Side-chain edits in a minibinder against sigma-70

The target is the RNA polymerase subunit sigma-70 from Turicibacter, possibly a single domain of it.

Target sequence: MELEKVIQVVLTTDKQAYEQIIKRYYSSIYHYVYQQVGDVEVSKELCQDIFFEAYRSLKRYNSKKASFQTWLYKIANYRCIDYLRSKAYQQRTFDGEDELETLSESSDDALTRLIKEEKAQKINQLMRTCLKPKYERIMRYYFYADLSPQEIAILEKTSVKTIYTIIKRSLDKLKIALGGDCHE

Starting minibinder: SEDEELDARFRRLMGLLTPASQRLVRRKGRELARMYDQRTARKLLFLYAKAVYYTAVVSGEVPFERV

The predicted pose of the binder on its target:
Amino acid sequence: MELEKVIQVVLTTDKQAYEQIIKRYYSSIYHYVYQQVGDVEVSKELCQDIFFEAYRSLKRYNSKKASFQTWLYKIANYRCIDYLRSKAYQQRTFDGEDELETLSESSDDALTRLIKEEKAQKINQLMRTCLKPKYERIMRYYFYADLSPQEIAILEKTSVKTIYTIIKRSLDKLKIALGGDCHE
Amino acid sequence: SEDEELDARFRRLMGLLTPASQRLVRRKGRELARMYDQRTARKLLFLYAKAVYYTAVVSGEVPFERV
Repeated sequence: MELEKVIQVVLTTDKQAYEQIIKRYYSSIYHYVYQQVGDVEVSKELCQDIFFEAYRSLKRYNSKKASFQTWLYKIANYRCIDYLRSKAYQQRTFDGEDELETLSESSDDALTRLIKEEKAQKINQLMRTCLKPKYERIMRYYFYADLSPQEIAILEKTSVKTIYTIIKRSLDKLKIALGGDCHE
Repeated sequence: SEDEELDARFRRLMGLLTPASQRLVRRKGRELARMYDQRTARKLLFLYAKAVYYTAVVSGEVPFERV
């Protein structure tokens, strides 16, 4: 069933059709959330919150402005940022979701993976501490969501050229911060 | 099609990675293929490769390219 038809069924006839929307987008939203929060149970809870918020806001979704995926990532991004700024997140330790690799993974590849995972986690933290709210939103969309700069421009109500400028500046700030302190 | 566009973007992204990072992405692809249908696994792998790439850009390992 086409997405637009499913949305209309949910809004008019059968709320249970919303499960089809959840099934279609859950894996992408969960991955997006988990890449940023790093905790399986918290990520499941945030996904529930995101899809509940999307359900409550479904009548306000405007397909002429953005695709449903783009609109859903907006909700997801705001929920993730709110969580990442919370005191509860600031006290947790990172739990990798990656299952143990098979015994065939070489020790060089395992070490490379661990180093890159540590860098990715640090960069995620630096987005919160070193970027203005608008820059953080844009960079989280750009790093973690399947959104083009054009789609991000729609969500942030700015030009694609401005999005690219913000991305470039944000990358420069993150590079400096990863090598030392971040100064705002 | 959307699938063809995703595949093209994925191939370009892979070309920007170091050989070590390419091996990591391929290993992740095998892992995702065990967990998800083919279409879902391809989408999630693309997102993973993006994160690997931008981590490498911020780390100074590779230059920034518009992807």

Every structure and binding effect described here is predicted by computation, not measured.

1. The first variant makes the edit L24P in the binder's second helix, where leucine rests against target R113 and K116. It scores below the starting design, which remains the reference, the best design so far. Proline only grazes K116, and binder V58 loses touch with target L178. Lost contact and proline's tendency to disrupt helices probably both contribute.

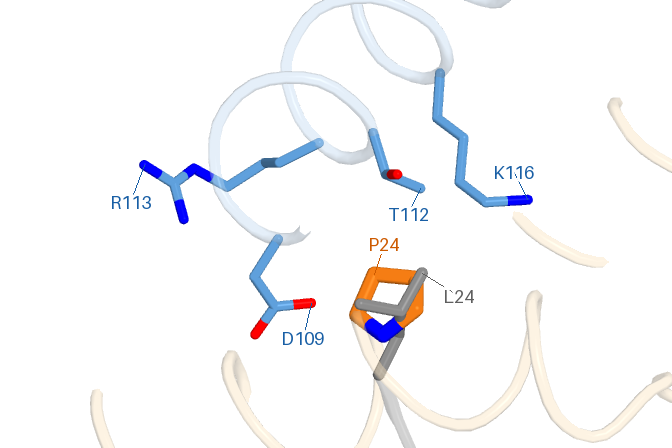
L24P beside target R113 and K116, with the old side chain gray, the new one orange and target residues blue. The close-ups each come from a single predicted structure, whose polar contacts are dashed; the discussion ignores those that don't recur across predictions.

2. V57L and V58F together enlarge adjacent valines in the third helix. V57 touches target L171, while V58 sits among target I123, F143, L174, K175 and L178. Predicted affinity falls sharply, and the pair is dropped. The binder cannot be placed reliably. Crowding is plausible, but neither edit can be blamed individually.

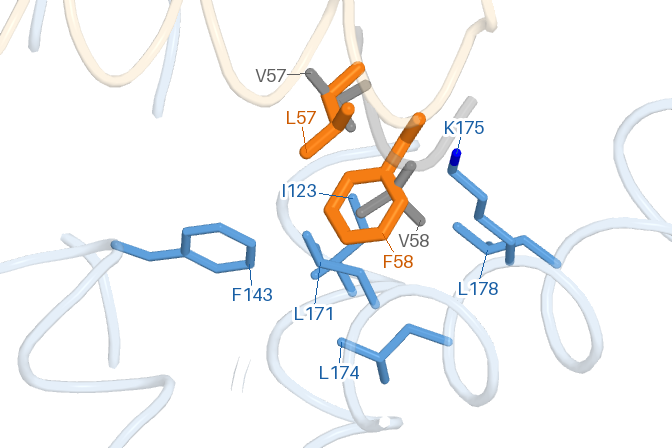
V57L and V58F with target I123, F143, L171, L174, K175 and L178.

3. F64M alters the binder's C-terminal loop, where phenylalanine lies against target Y142 and L171. The edit is expected to hurt and is not kept. Methionine reaches the same residues, so the contacts alone do not explain the loss; a rigid, flat ring may fit better than a flexible chain.

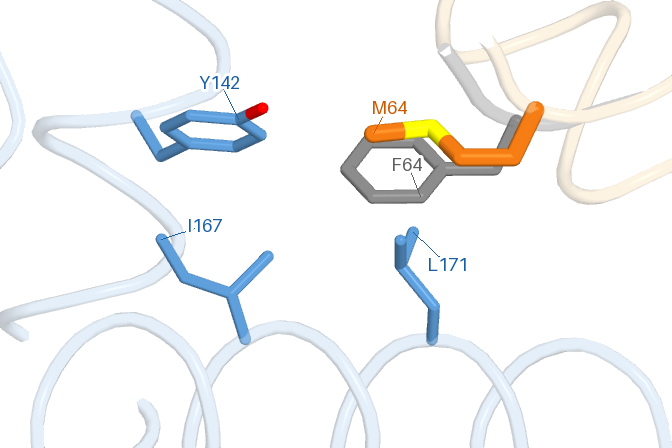
F64M near target Y142, I167 and L171.

4. V58D puts a carboxylate in place of the valine nestled against target I123, F143, L174, K175 and L178. This variant scores far below the reference and is discarded. Its binding position is uncertain. Burying a charge among mostly nonpolar side chains would cost it its surrounding water, which probably outweighs any attraction to K175.

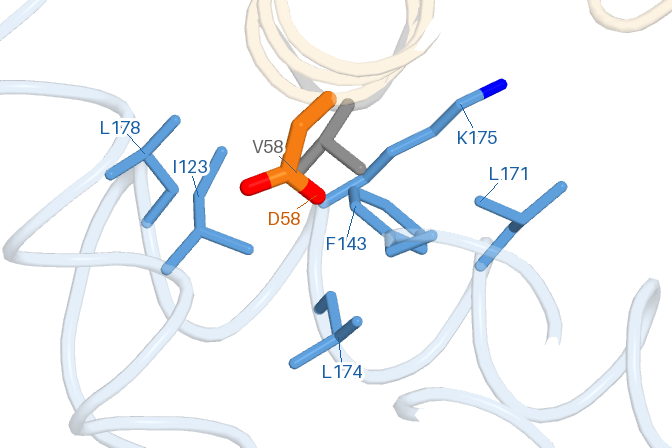
V58D, laid onto the earlier design's pose, among target I123, F143, L174, K175 and L178.

5. E61M replaces a loop glutamate that forms salt bridges with target K116 and K119. The predicted loss of affinity is large, so glutamate stays. No dependable complex emerges. Methionine is similar in length but uncharged, which suggests that pairing with the lysines helps anchor the binder.

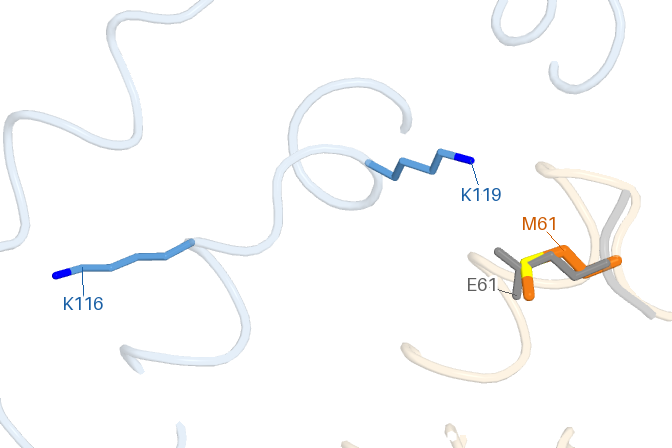
E61M beside target K116 and K119.

6. V57Q makes a polar residue of the third-helix valine that touches target L171. It is expected to hurt severely, and the reference stands. The modelled arrangement is too uncertain to read contacts from. A longer side chain ending in an amide is probably a poor partner for the leucine.

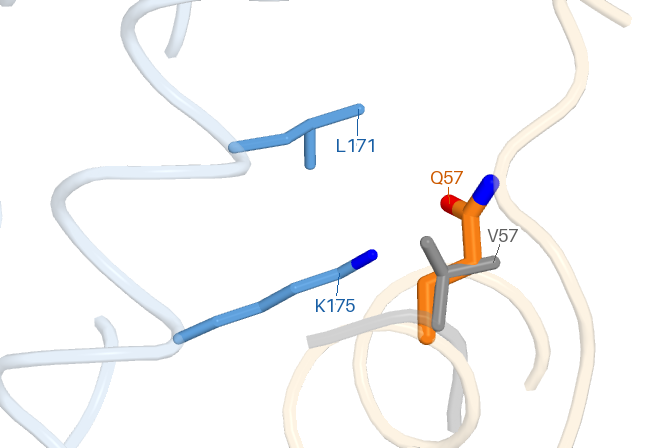
V57Q, laid onto the earlier design's pose, with target L171 and K175.

7. V58A trims the valine that meets target I123, F143, L174, K175 and L178. Predicted affinity drops steeply, and the edit is rejected. Here too the binder has no trustworthy placement. Alanine likely leaves the hollow underfilled; taken with the aspartate and phenylalanine variants, this suggests a need for a nonpolar group of about valine's size.

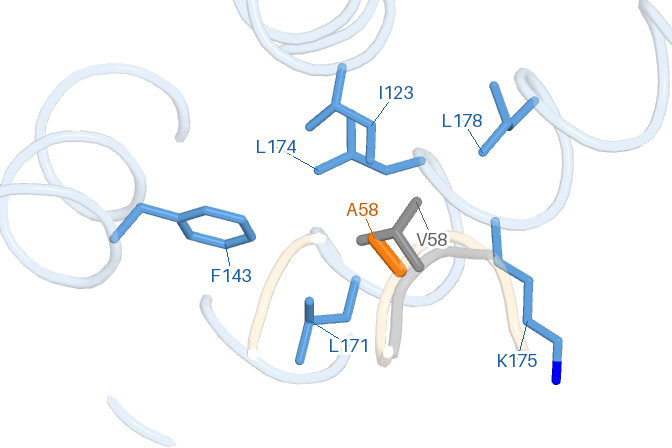
V58A with target I123, F143, L174, K175 and L178.

8. R66F changes an arginine near the binder's C-terminus that leans on target Y164. The variant scores above the reference and replaces it. Phenylalanine keeps Y164 and adds target Y142, I167 and K168, although binder F64 leaves Y142 and binder K50 loses its hydrogen bond to the target A145 backbone. An uncharged ring probably suits this aromatic and aliphatic patch better than a positive charge next to K168.

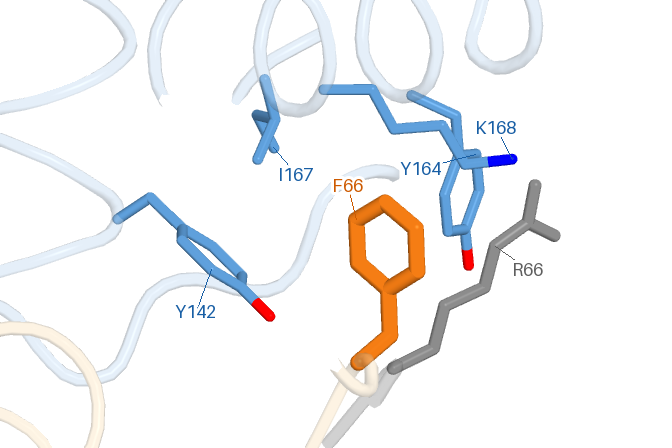
R66F among target Y142, Y164, I167 and K168.

9. R27L removes a second-helix arginine that lies along target E105 and forms a salt bridge with it. Predicted affinity is about unchanged, and the edit is not adopted. Leucine touches target D109 instead, and binder L47 loses contact with target H31. The salt bridge appears dispensable, perhaps because water competes for both charges.

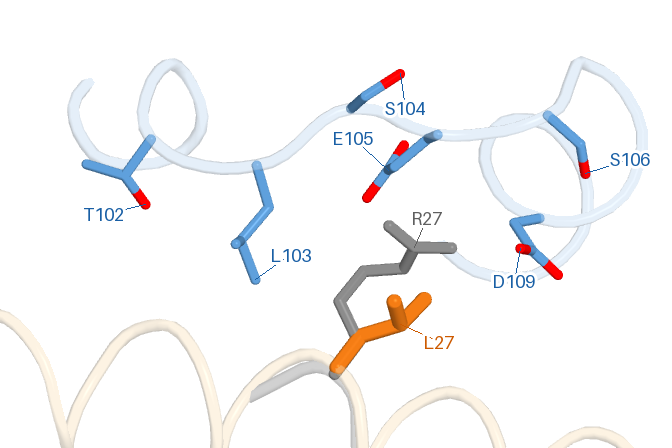
R27L near target S104, E105 and D109.

10. The next variant combines L47Q and F66W. L47, in the third helix, touches target H31 and D146; loop residue F66 touches target Y142, Y164, I167 and K168. Predicted affinity rises, and both edits enter the reference. Glutamine trades the leucine's contacts for a hydrogen bond to the target Y144 backbone, while tryptophan keeps the phenylalanine's partners. The new bond, the broader ring or both could be responsible.

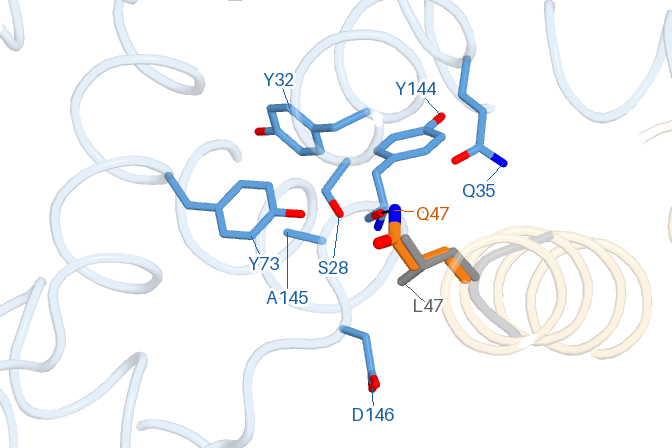
L47Q with target S28, Y32, Y144 and D146.

11. F64L alters the loop phenylalanine, which now contacts target K168 and L171. The variant scores below the reference, so F64 is retained. Leucine holds on to L171 but not K168. As with methionine, nonpolar character alone seems insufficient, pointing to the ring's shape or area.

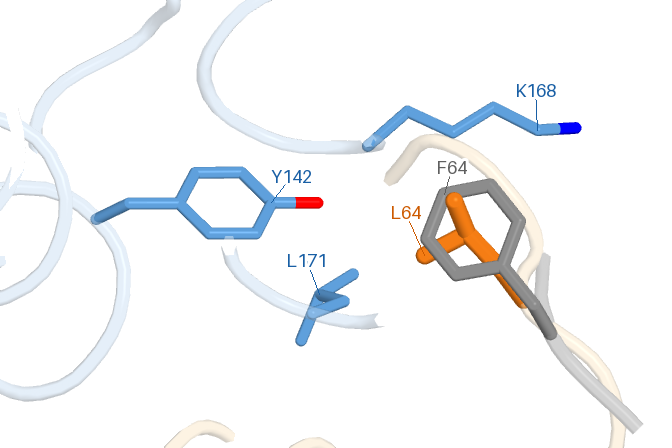
F64L beside target Y142, K168 and L171.

12. S59H enlarges a third-helix serine that only brushes target K119 and L178. It is expected neither to help nor to hurt appreciably, and serine stays. Histidine hydrogen-bonds to the K119 backbone and lies against K119, I123 and L178 of the target. Binder A51 also meets target Y144, and the binder V67 backbone bonds to target Y142. Why these additions bring no clear gain is not evident.

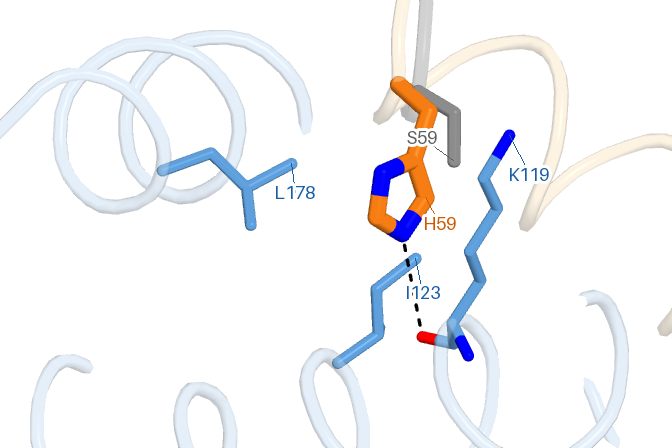
S59H with target K119, I123 and L178.

13. R27E reverses the charge of the arginine paired with target E105. The variant scores about level with the reference and is set aside. Glutamate forms a salt bridge with target R113 instead. Since positive, negative and nonpolar residues fare alike, this position probably contributes little.

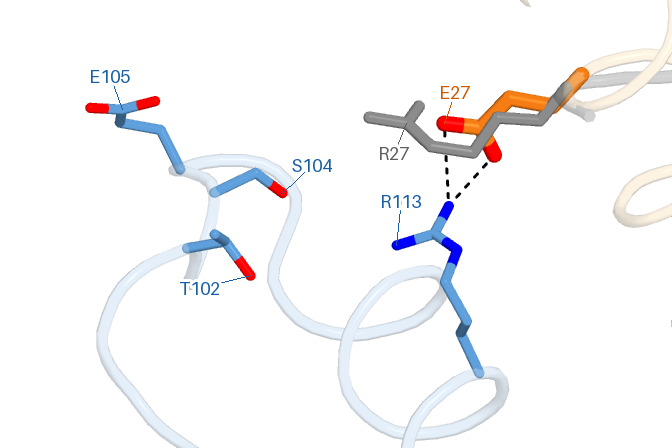
R27E near target E105 and R113.

14. Y36H changes a binder loop tyrosine that touches target S27 and H31 and hydrogen-bonds to the latter. Predicted affinity hardly moves, and the reference is unchanged. Histidine makes only glancing contact with S27, but binder Q47 and Y48 now meet target H31, and the V67 backbone bonds to target Y142. These contacts may make up for the loss.

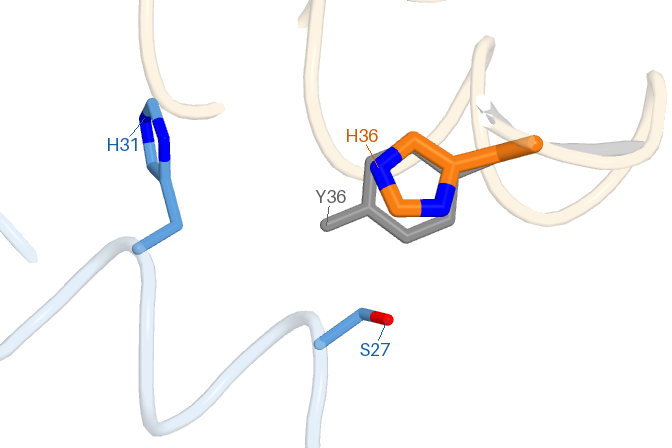
Y36H beside target S27 and H31.

15. K50R exchanges a third-helix lysine that rests on target Y142, hydrogen-bonds to its backbone and forms a salt bridge with target D146. No real change in binding is expected, and lysine is kept. Arginine preserves both polar interactions while leaning on D146 rather than Y142, so either long, positive side chain seems adequate.

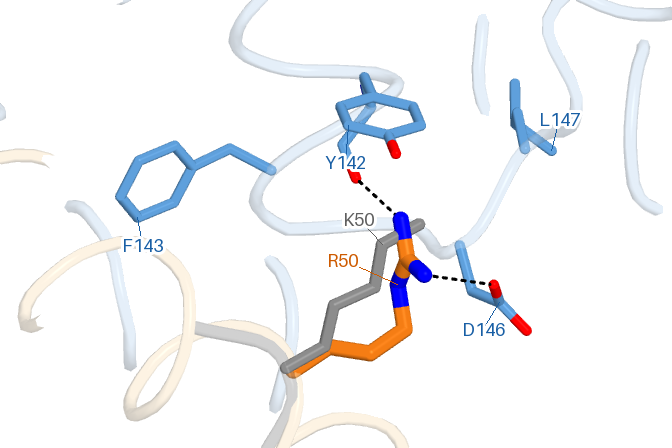
K50R with target Y142, F143 and D146.

16. R9V and E61K are made together. R9, in the first helix, forms a salt bridge with target D146, and E61 pairs with target K116 and K119. Predicted affinity falls a long way, and neither edit is kept. V9 has no lasting target contact, and K61 sits near the like-charged K119. The binder shifts, separating its R27 from target E105 and its F46 from target D146. Lost charge pairing at position 61 would agree with E61M, but R9V may share the blame.

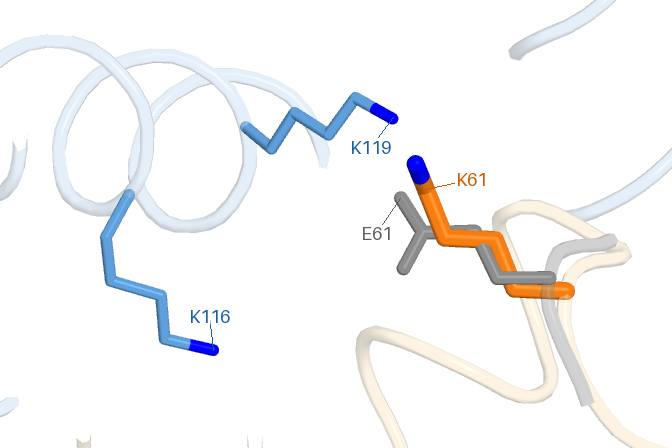
E61K beside target K116 and K119.

17. Y54F removes the hydroxyl from a third-helix tyrosine that hydrogen-bonds to target Y142 and touches Y142, F143 and L171. The edit is expected to help, and this variant becomes the reference. The ring leaves Y142 and lies among target I123, M127, M139, F143, Y144, L171 and L174. Binder Q47 gains target Y32 and a hydrogen bond to the S28 backbone, and binder K50 gains target F143, while binder T55 and F64 lose target A120 and K168, respectively. Without its hydroxyl, the ring can probably sink into a hydrophobic pocket that is worth more than the hydrogen bond.

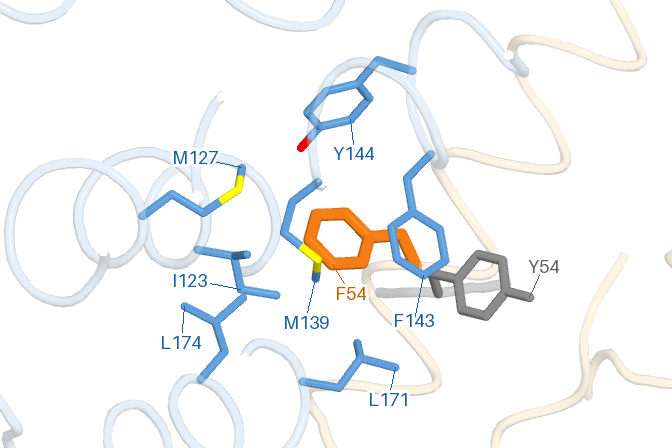
Y54F among target I123, M127, M139, F143, Y144, L171 and L174.

The best design overall carries L47Q, Y54F and R66W. It scores far above the start, and its interface is predicted with confidence.

Final minibinder: SEDEELDARFRRLMGLLTPASQRLVRRKGRELARMYDQRTARKLLFQYAKAVYFTAVVSGEVPFEWV

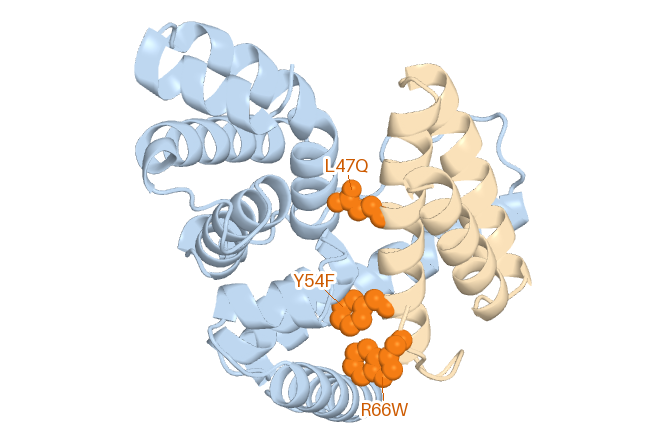
The whole final complex, with the target pale blue, the binder pale orange and side chains that differ from the start as orange spheres.

Against this target, the predictions favor a closely fitted nonpolar core on the binder's third helix: phenylalanine at 54 in the pocket around target M127, M139 and F143, valine at 57 against target L171, and valine at 58 against target I123, L174 and L178. In the C-terminal loop they favor phenylalanine at 64 and an aromatic ring at 66, covering target Y142, Y164, I167 and K168.

Around this core, they favor glutamate at 61 facing target K116 and K119, and leucine at 24 against target R113 and K116. Lysine or arginine serves at 50, near target D146. Glutamine at 47 fits the target's backbone, though it is tested only alongside tryptophan at 66. Positions 27, 36 and 59 tolerate the substitutions tried. The changes to avoid are proline at 24, a polar residue at 57, charge or shrinkage at 58, enlarging both valines together, and losing either the negative charge at 61 or the ring at 64.